The target is a conserved protein from Methanothermobacter.

Target sequence: MLSDDKAALYVTGDSLSERALENLMDVIDDRVELEVVNVLEKPWLARERGIIAIPTLERLNPGPERRVIGDLSDADALRRFLGI

Starting minibinder sequence: MKISKEELRKLFIEDYKKNKEKLKNVGTFNLTEQEEKESIARIVFFNLKYEFPDFPEEEFKEEYKEFLKEIKNLD

Modelled complex:
Amino acid sequence: MLSDDKAALYVTGDSLSERALENLMDVIDDRVELEVVNVLEKPWLARERGIIAIPTLERLNPGPERRVIGDLSDADALRRFLGI
Amino acid sequence: MKISKEELRKLFIEDYKKNKEKLKNVGTFNLTEQEEKESIARIVFFNLKYEFPDFPEEEFKEEYKEFLKEIKNLD
């Protein structure tokens, strides 16, 4: 078990989502268990989870659950958000 | 559930404004104003498409395009 940290990234095929995923992957390596939710394929999950914009990064663990929106381009801020 | 294209246009705007208001309480990462608008518009599109799956696809996309033009000028 590499880490207890968990996050979800809610995306479509747009360029902002692609940037967000790339920036997130550059930061997390194996430290965070990441779920990538493709809203094109699973729109009901975004609705059920109250997502208000795309892309959204959701921190699931460590708690409390928190959300940020954007391209995730500030690596230091992203590490602080994720607690890594 | 059936709606007219005029009602769909109204719902696009209403849902956009609702989510924009909620965004004030959520963190953002380096979004331009236009990127923020597009980020909100993307989720509004999918929520309404999910809610009205029987709405004709080409008319739905047409109303979305007009909605995008309209929000370009919103504050």
């Amino acid at each position: 078990m590499l880490s207890d940290d968990k996050a979800a990234l809610y995306v479509t095929g747009d360029s902002l989502s692609e940037r967000a995923l790339e920036n997130l992957m550059d930061v997390i390596d194996d430290r965070v268990e990441l779920e990538v939710v493709n809203v094109l394929e699973k729109p009901w999950l975004a609705r059920e989870r109250g997502i208000i914009a795309i892309p959204t990064l959701e921190r699931l663990n460590p708690g409390p659950e928190r959300r940020v929106i954007g391209d995730l381009s500030d690596a230091d801020a992203l590490r602080r958000f994720l607690g890594i | 559930m059936k709606i007219s294209k005029e009602e769909l246009r109204k719902l696009f705007i209403e849902d956009y404004k609702k989510n924009k208001e909620k965004l004030k309480n959520v963190g953002t990462f380096n979004l331009t104003e236009q990127e923020e608008k597009e980020s909100i518009a993307r989720i509004v599109f999918f929520n309404l498409k999910y809610e009205f799956p029987d709405f004709p696809e080409e008319e739905f996309k047409e109303e979305y395009k007009e909605f995008l033009k309209e929000i370009k000028n919103l504050d």

No experiment stands behind the structures or binding outcomes described here; all are computed predictions.

## Variant 1: I40V/E51D

In the binder's second helix, Ile40 grazed target Ile52 and Ala53, while Glu51 just reached target Arg47. I40V/E51D was evaluated for its effect on binding, and the prediction was neutral.

Val40 stayed as peripheral as the isoleucine had been. Asp51 formed a salt bridge with target Arg47, and binder Asn30 lost its hydrogen bond to target Ser73. These changes may have been minor or may have cancelled out. The starting design remained the running best.

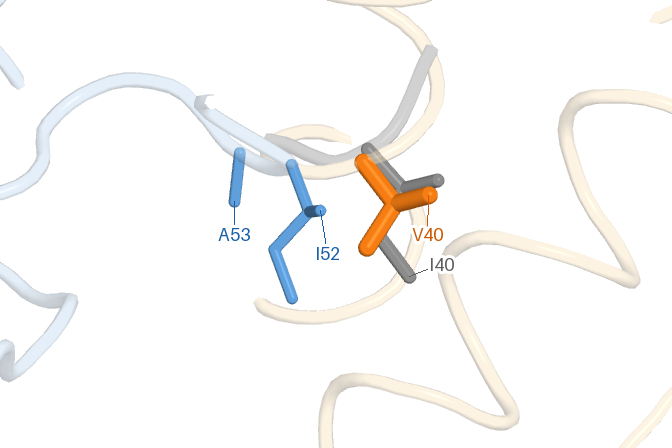
I40V beside target Ile52 and Ala53, with the old side chain gray, the new one orange and the target's residues blue. These views use one predicted model apiece and draw its polar contacts as dashes; the text follows the consensus of the predictions, so the two can differ.

## Variant 2: R42H

Binder Arg42 lay against target Asp14 and Ile54, forming a salt bridge with the former and a hydrogen bond to the latter's backbone. R42H, when placed in the running best, shifted predicted binding sharply for the worse.

His42 still touched Asp14 but made neither polar interaction, and binder Asn30 again lost its hydrogen bond. Histidine is shorter than arginine and usually uncharged, so it probably could neither span this site nor complement the aspartate.

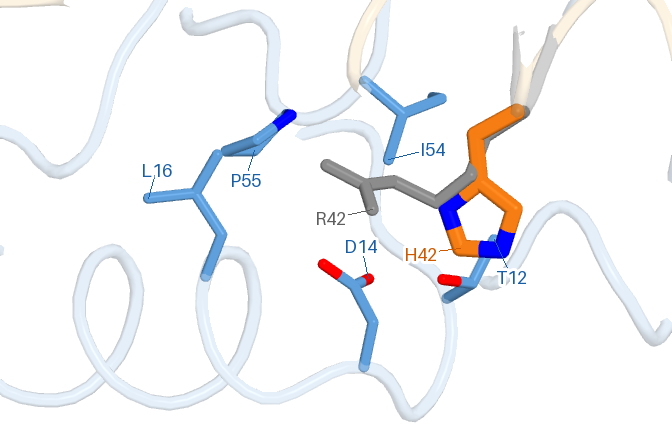
R42H with target Asp14, Ile54 and their neighbors.

## Variant 3: S39T

Ser39, in the binder's second helix, hydrogen-bonded to the backbone of target Ile54 through both its own backbone and its hydroxyl. S39T sent predicted binding far down against the running best.

Thr39 kept the backbone pairing and rested against Ile54, but the side-chain bond disappeared, as did that of binder Asn30. Threonine also has a hydroxyl, so the likely trouble was its extra methyl group, which may have kept that hydroxyl from pointing at its partner.

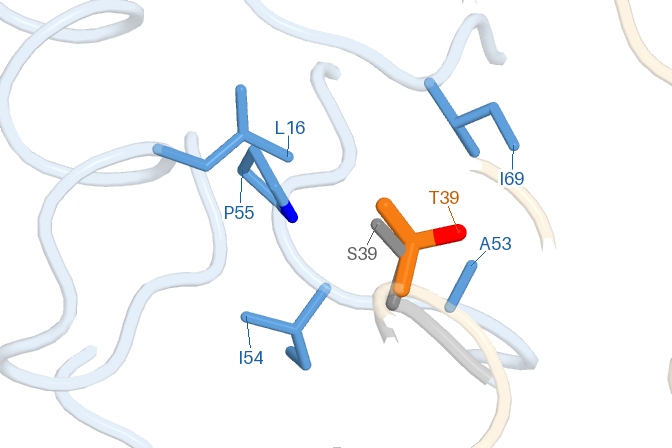
S39T near target Ala53, Ile54 and Pro55.

## Variant 4: F29Y/E35G

Phe29, in the binder's loop, nestled among target Val68, Gly70, Leu72, Ala77 and Leu78 and paired backbones with Ile69. Binder Glu35 touched target Leu16 and formed a salt bridge with Arg19. For the F29Y/E35G variant, the interface was predicted to bind worse.

Tyr29 retained only Val68, Gly35 made no lasting contact, and binder Asn30 lost its hydrogen bond. A hydroxyl may be unwelcome in that largely nonpolar pocket, but the missing salt bridge or glycine's tendency to loosen helices could also explain the result.

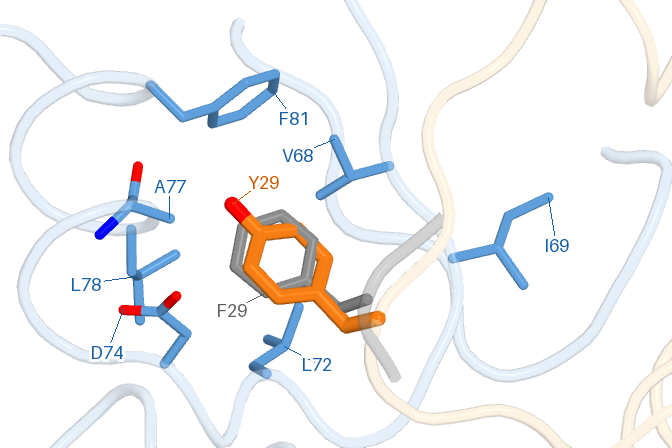
F29Y among target Val68, Leu72, Ala77 and Leu78.

## Variant 5: V26S/L31M

In the same binder loop, Val26 lay along the target strand from Arg67 to Ile69, and Leu31 covered target Ile69 and Gly70. V26S/L31M was evaluated, and the computed call on binding was unfavorable.

Met31 preserved the leucine's contacts, whereas Ser26 only skimmed target Ile52 and Ile69. This suggests a cost for removing nonpolar cover from the strand, although neither replacement was tested alone.

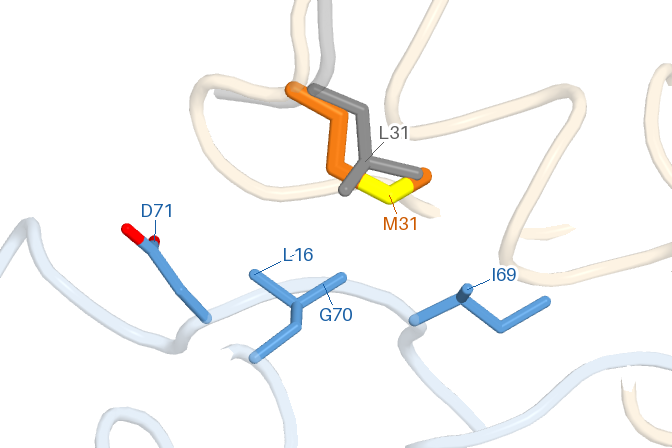
L31M next to target Ile69 and Gly70.

## Variant 6: L31F/N47Q

Binder Leu31 sat against target Ile69 and Gly70, while binder Asn47 brushed target Arg47 and Ile51. Placed in the running best, L31F/N47Q caused a large unfavorable shift in modelled binding.

Phe31 kept the same partners, and Gln47 lightly touched target Ala46 and Arg47. Elsewhere, binder Arg42 lost its hydrogen bond to the target Ile54 backbone. Added bulk may have nudged the helix out of position, but the contacts do not reveal which replacement was responsible.

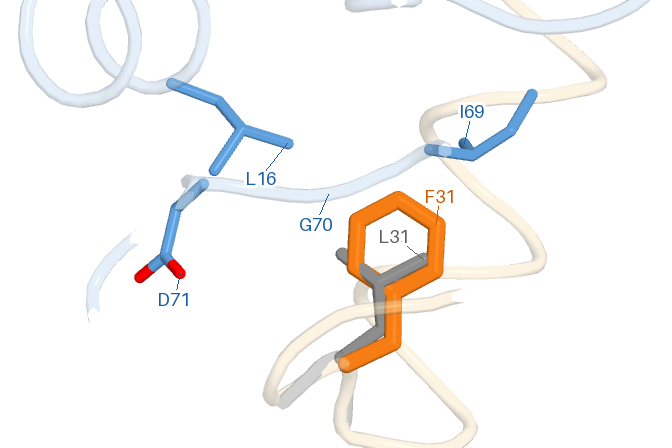
L31F with target Leu16, Ile69, Gly70 and Asp71.

## Variant 7: F46L

Phe46, farther along the binder's second helix, leaned on target Thr12, Val39 and Leu40. With F46L, predicted binding was flat against the running best.

Leu46 held on to Val39 and Leu40 but gave up Thr12, suggesting that this patch did not need an aromatic ring. The replacement was not kept.

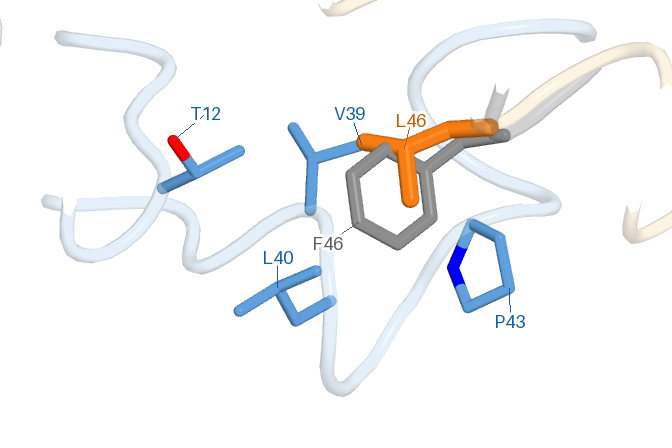
F46L facing target Thr12, Val39, Leu40 and Pro43.

## Variant 8: F29M

Binder Phe29 occupied the pocket lined by target Val68, Gly70, Leu72, Ala77 and Leu78, its backbone bonded to Ile69. For the F29M variant, the interface was predicted to bind better, and it became the running best.

Met29 contacted target Leu72, Asp74, Ala77 and Leu78, kept the Ile69 bond and added a backbone hydrogen bond with Asp71. Binder Leu23 slipped off target Ile52. A flexible, unbranched side chain probably filled the pocket while letting the loop's backbone settle closer to the target.

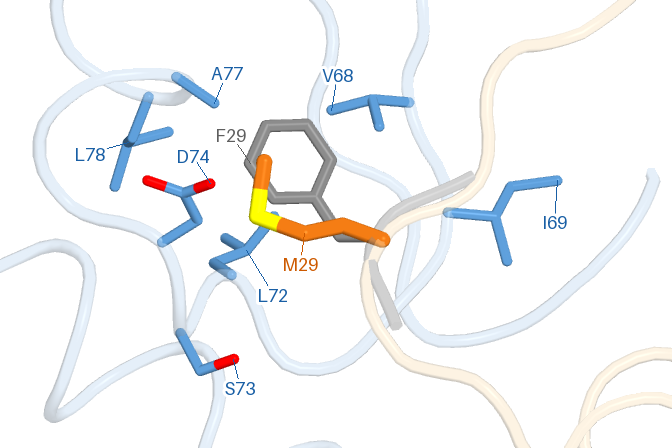
F29M among target Leu72, Asp74, Ala77 and Leu78.

## Variant 9: T28M

The neighboring binder residue, Thr28, made only glancing contact with target Val68 and Ile69. T28M was evaluated in the new running best, and its predicted effect on binding was neutral.

Met28 settled against Ile69, and binder Gly27 gained a backbone bond with target Arg67. Among other shifts, binder Val26 traded target Ile69 for Val68, and binder Glu35 left target Leu16. Contacts seem to have been redistributed without net benefit, and Thr28 stayed.

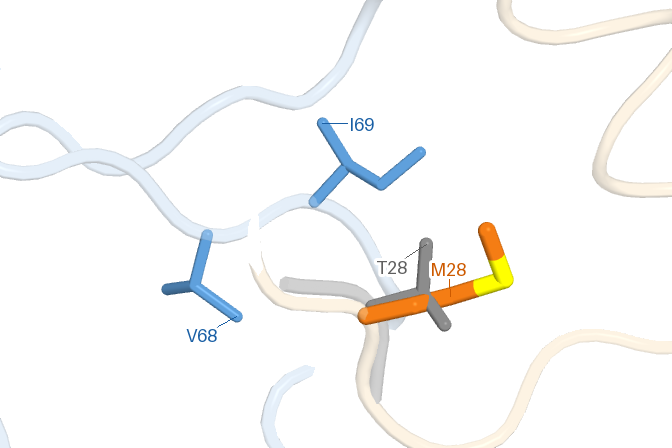
T28M beside target Val68 and Ile69.

## Variant 10: E35A/R42K

Binder Glu35 and Arg42 formed salt bridges with target Arg19 and Asp14, respectively. E35A/R42K, when placed in the running best, shifted predicted binding unfavorably.

Ala35 had no persistent partner. Lys42 preserved the Asp14 bridge but lost both the packing and the hydrogen bond with target Ile54. Charge alone may not replace arginine's broad hydrogen-bonding head, though the loss of Glu35 clouds that reading.

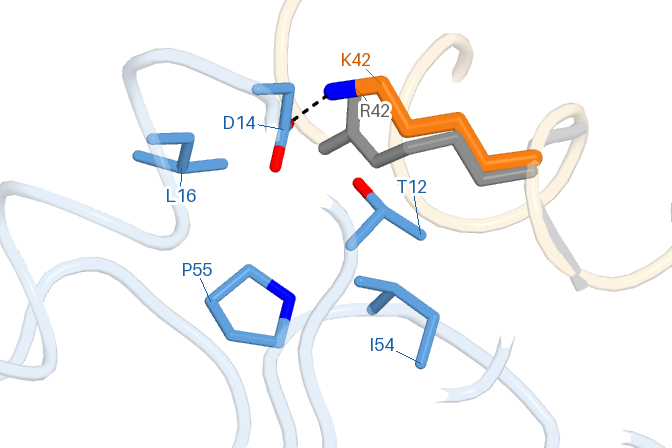
R42K with target Asp14, Leu16 and Ile54.

## Variant 11: N30G/F46A

In the running best, binder Asn30 hydrogen-bonded to target Asp71 and Ser73, and binder Phe46 covered target Thr12, Val39 and Leu40. N30G/F46A took predicted binding up, and both replacements were carried forward with Met29.

Gly30 and Ala46 made only faint contacts, while binder Phe45 now reached target Leu40. Glycine may have eased the loop's conformation, and alanine may have made room for Phe45. The contacts alone explain the gain poorly, and neither replacement can be credited separately.

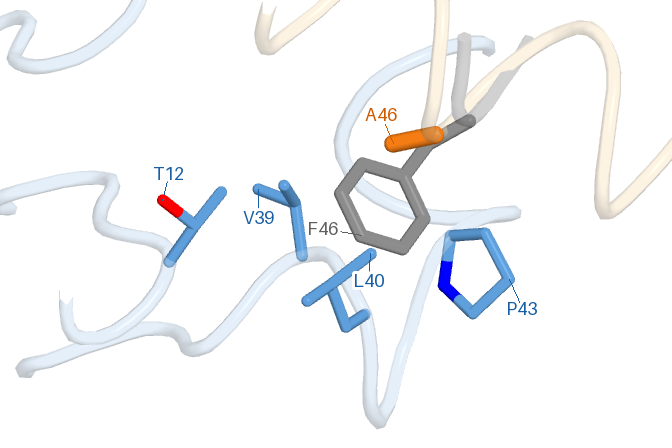
F46A opposite target Thr12, Val39, Leu40 and Pro43.

## Variant 12: T28K

Binder Thr28 still sat at the fringe of target Val68 and Ile69. For the T28K variant, the interface was expected to bind no differently, and the running best stood.

Lys28 lay against Ile69 as binder Val26 withdrew from it, and binder Leu23 regained target Ile52. As with methionine, a longer side chain apparently just exchanged one contact for another.

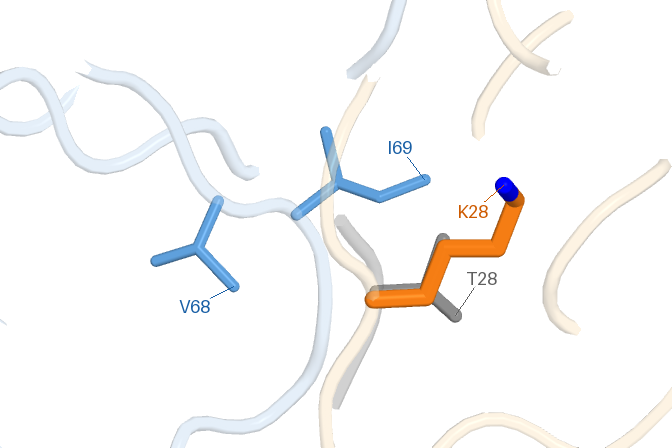
T28K alongside target Val68 and Ile69.

## Variant 13: L11I/M29Y

Leu11, in the binder's first helix, had no stable target contact, whereas Met29 filled the pocket and paired backbones with target Ile69 and Asp71. L11I/M29Y was evaluated for binding, and the prediction was unfavorable.

Ile11 stayed out of contact. Tyr29 kept only target Val68 and the Ile69 bond, with some packing reshuffled elsewhere. Tyrosine had also lost the pocket contacts in variant 4, making a poor fit the likely cause, though an effect of Ile11 on the binder's fold cannot be excluded.

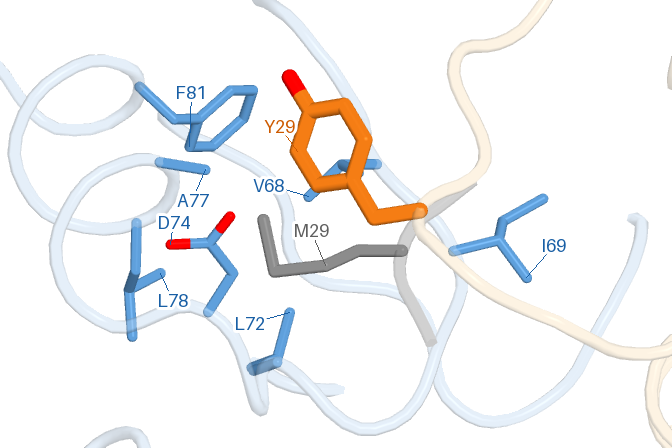
M29Y with target Val68, Ile69, Leu72 and Leu78.

## Variant 14: T28F

Binder Thr28 offered target Val68 and Ile69 only a light touch. T28F, placed in the running best, shifted computed binding unfavorably.

Phe28 rested on Ile69 and binder Leu23 regained target Ile52, but binder Val26 lost target Arg67, and binder Ser39 lost its side-chain bond to target Ile54. A rigid ring may have disturbed the binder's seating where flexible methionine and lysine could adapt.

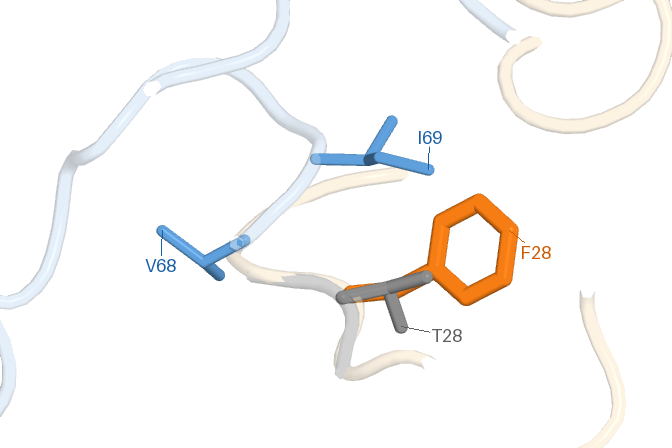
T28F next to target Val68 and Ile69.

## Variant 15: E35F/Y50M

Binder Glu35 engaged target Leu16 and Arg19, while binder Tyr50 lay on target Pro43, Trp44 and Arg47. With E35F/Y50M, predicted binding was down against the running best.

Met50 kept the tyrosine's partners, and Phe35 touched Leu16 without the salt bridge. Binder Arg42 also lost its bond to target Ile54. These polar losses plausibly outweighed new contacts made by binder Met29 and Ile43, although the replacements were not separated.

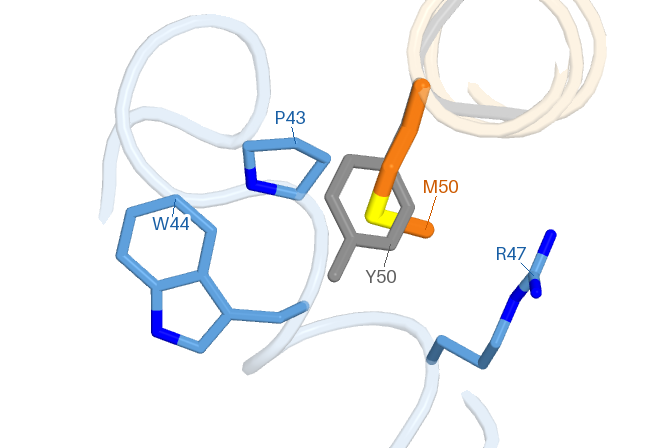
Y50M against target Pro43, Trp44 and Arg47.

## Variant 16: I43A/Y50L

Binder Ile43 contacted the target loop from Ile51 to Ile54, and binder Tyr50 met the target helix at Pro43, Trp44 and Arg47. For the I43A/Y50L variant, the interface was predicted to bind about the same, and the pair was not adopted.

Ala43 lost only Ile51, Leu50 kept the helix contacts, and binder Asn47 gained a hydrogen bond to target Arg47. Both positions seemed to tolerate smaller nonpolar residues, perhaps helped by that new bond.

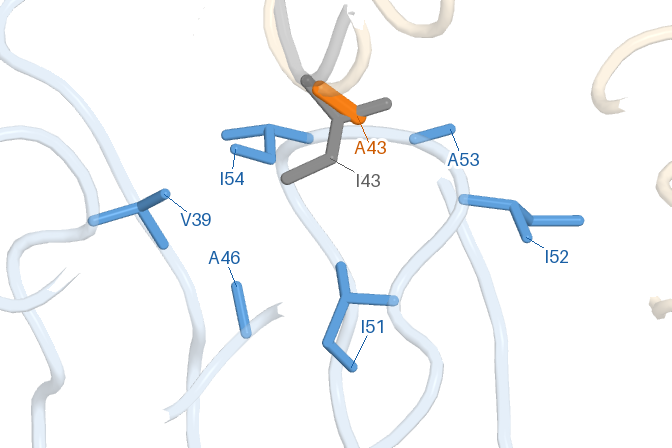
I43A beside target Ile51, Ile52, Ala53 and Ile54.

## Variant 17: G30Y

Binder Gly30 scarcely met target Arg19, Asp71 and Ser73. G30Y was evaluated, and the call on predicted binding was unfavorable.

Tyr30 touched and hydrogen-bonded to target Asp74, and binder Leu23 regained target Ile52, so the contacts do not account for the decline. One possibility is that the loop benefited from glycine's backbone freedom.

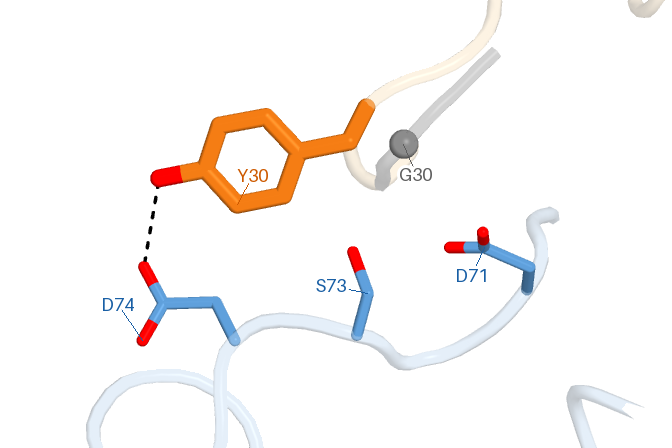
G30Y near target Asp71, Ser73 and Asp74.

## Variant 18: G27P

Binder Gly27 shared a backbone hydrogen bond with target Ile69. G27P, when placed in the running best, left predicted binding where it was and was not retained.

Pro27 kept the bond. Proline has no backbone amide hydrogen to donate, so this position presumably served as an acceptor through its carbonyl.

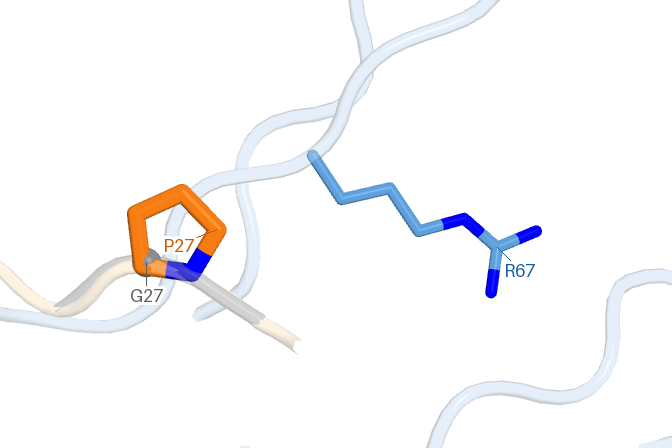
G27P beside target Arg67.

## The overall best design

The best design was variant 11, which carried F29M/N30G/F46A relative to the start. It was predicted to bind far better than the starting design, and its interface was modelled with confidence.

Final sequence: MKISKEELRKLFIEDYKKNKEKLKNVGTMGLTEQEEKESIARIVFANLKYEFPDFPEEEFKEEYKEFLKEIKNLD

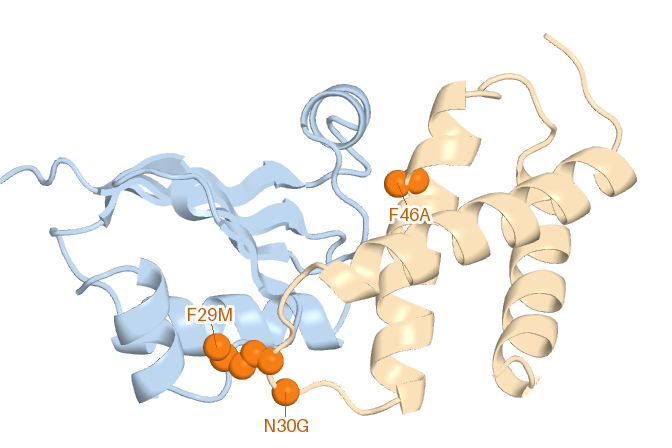
The whole final complex, with the target pale blue, the binder pale orange and the side chains that differ from the start as orange spheres.

## What this target wants from a binder

The predictions favor a binder loop whose backbone, at positions 27 and 29, pairs with target Ile69 and Asp71. Methionine at binder position 29 suits the pocket around target Leu72, Ala77 and Leu78, with nonpolar Val26 and Leu31 flanking it. Binder Gly30 and Ala46 were favored as a pair. In the first helix, binder Asn19 and Lys22 met target Ile52, and binder Leu23 met target Ile69, but none was varied.

On the second helix, the predictions favor precise polar contacts: a small Ser39 bonded to the target Ile54 backbone, Arg42 reaching both that backbone and target Asp14, and probably Glu35 opposite target Arg19. Binder positions 43, 46 and 50 appear more forgiving and accepted smaller nonpolar side chains.

The predictions argue against Thr39, His42, Phe28 and Tyr30 in the binder. On the weaker evidence of paired replacements, they also discourage Tyr29, Ser26, Phe31 and removal of the charge at position 35.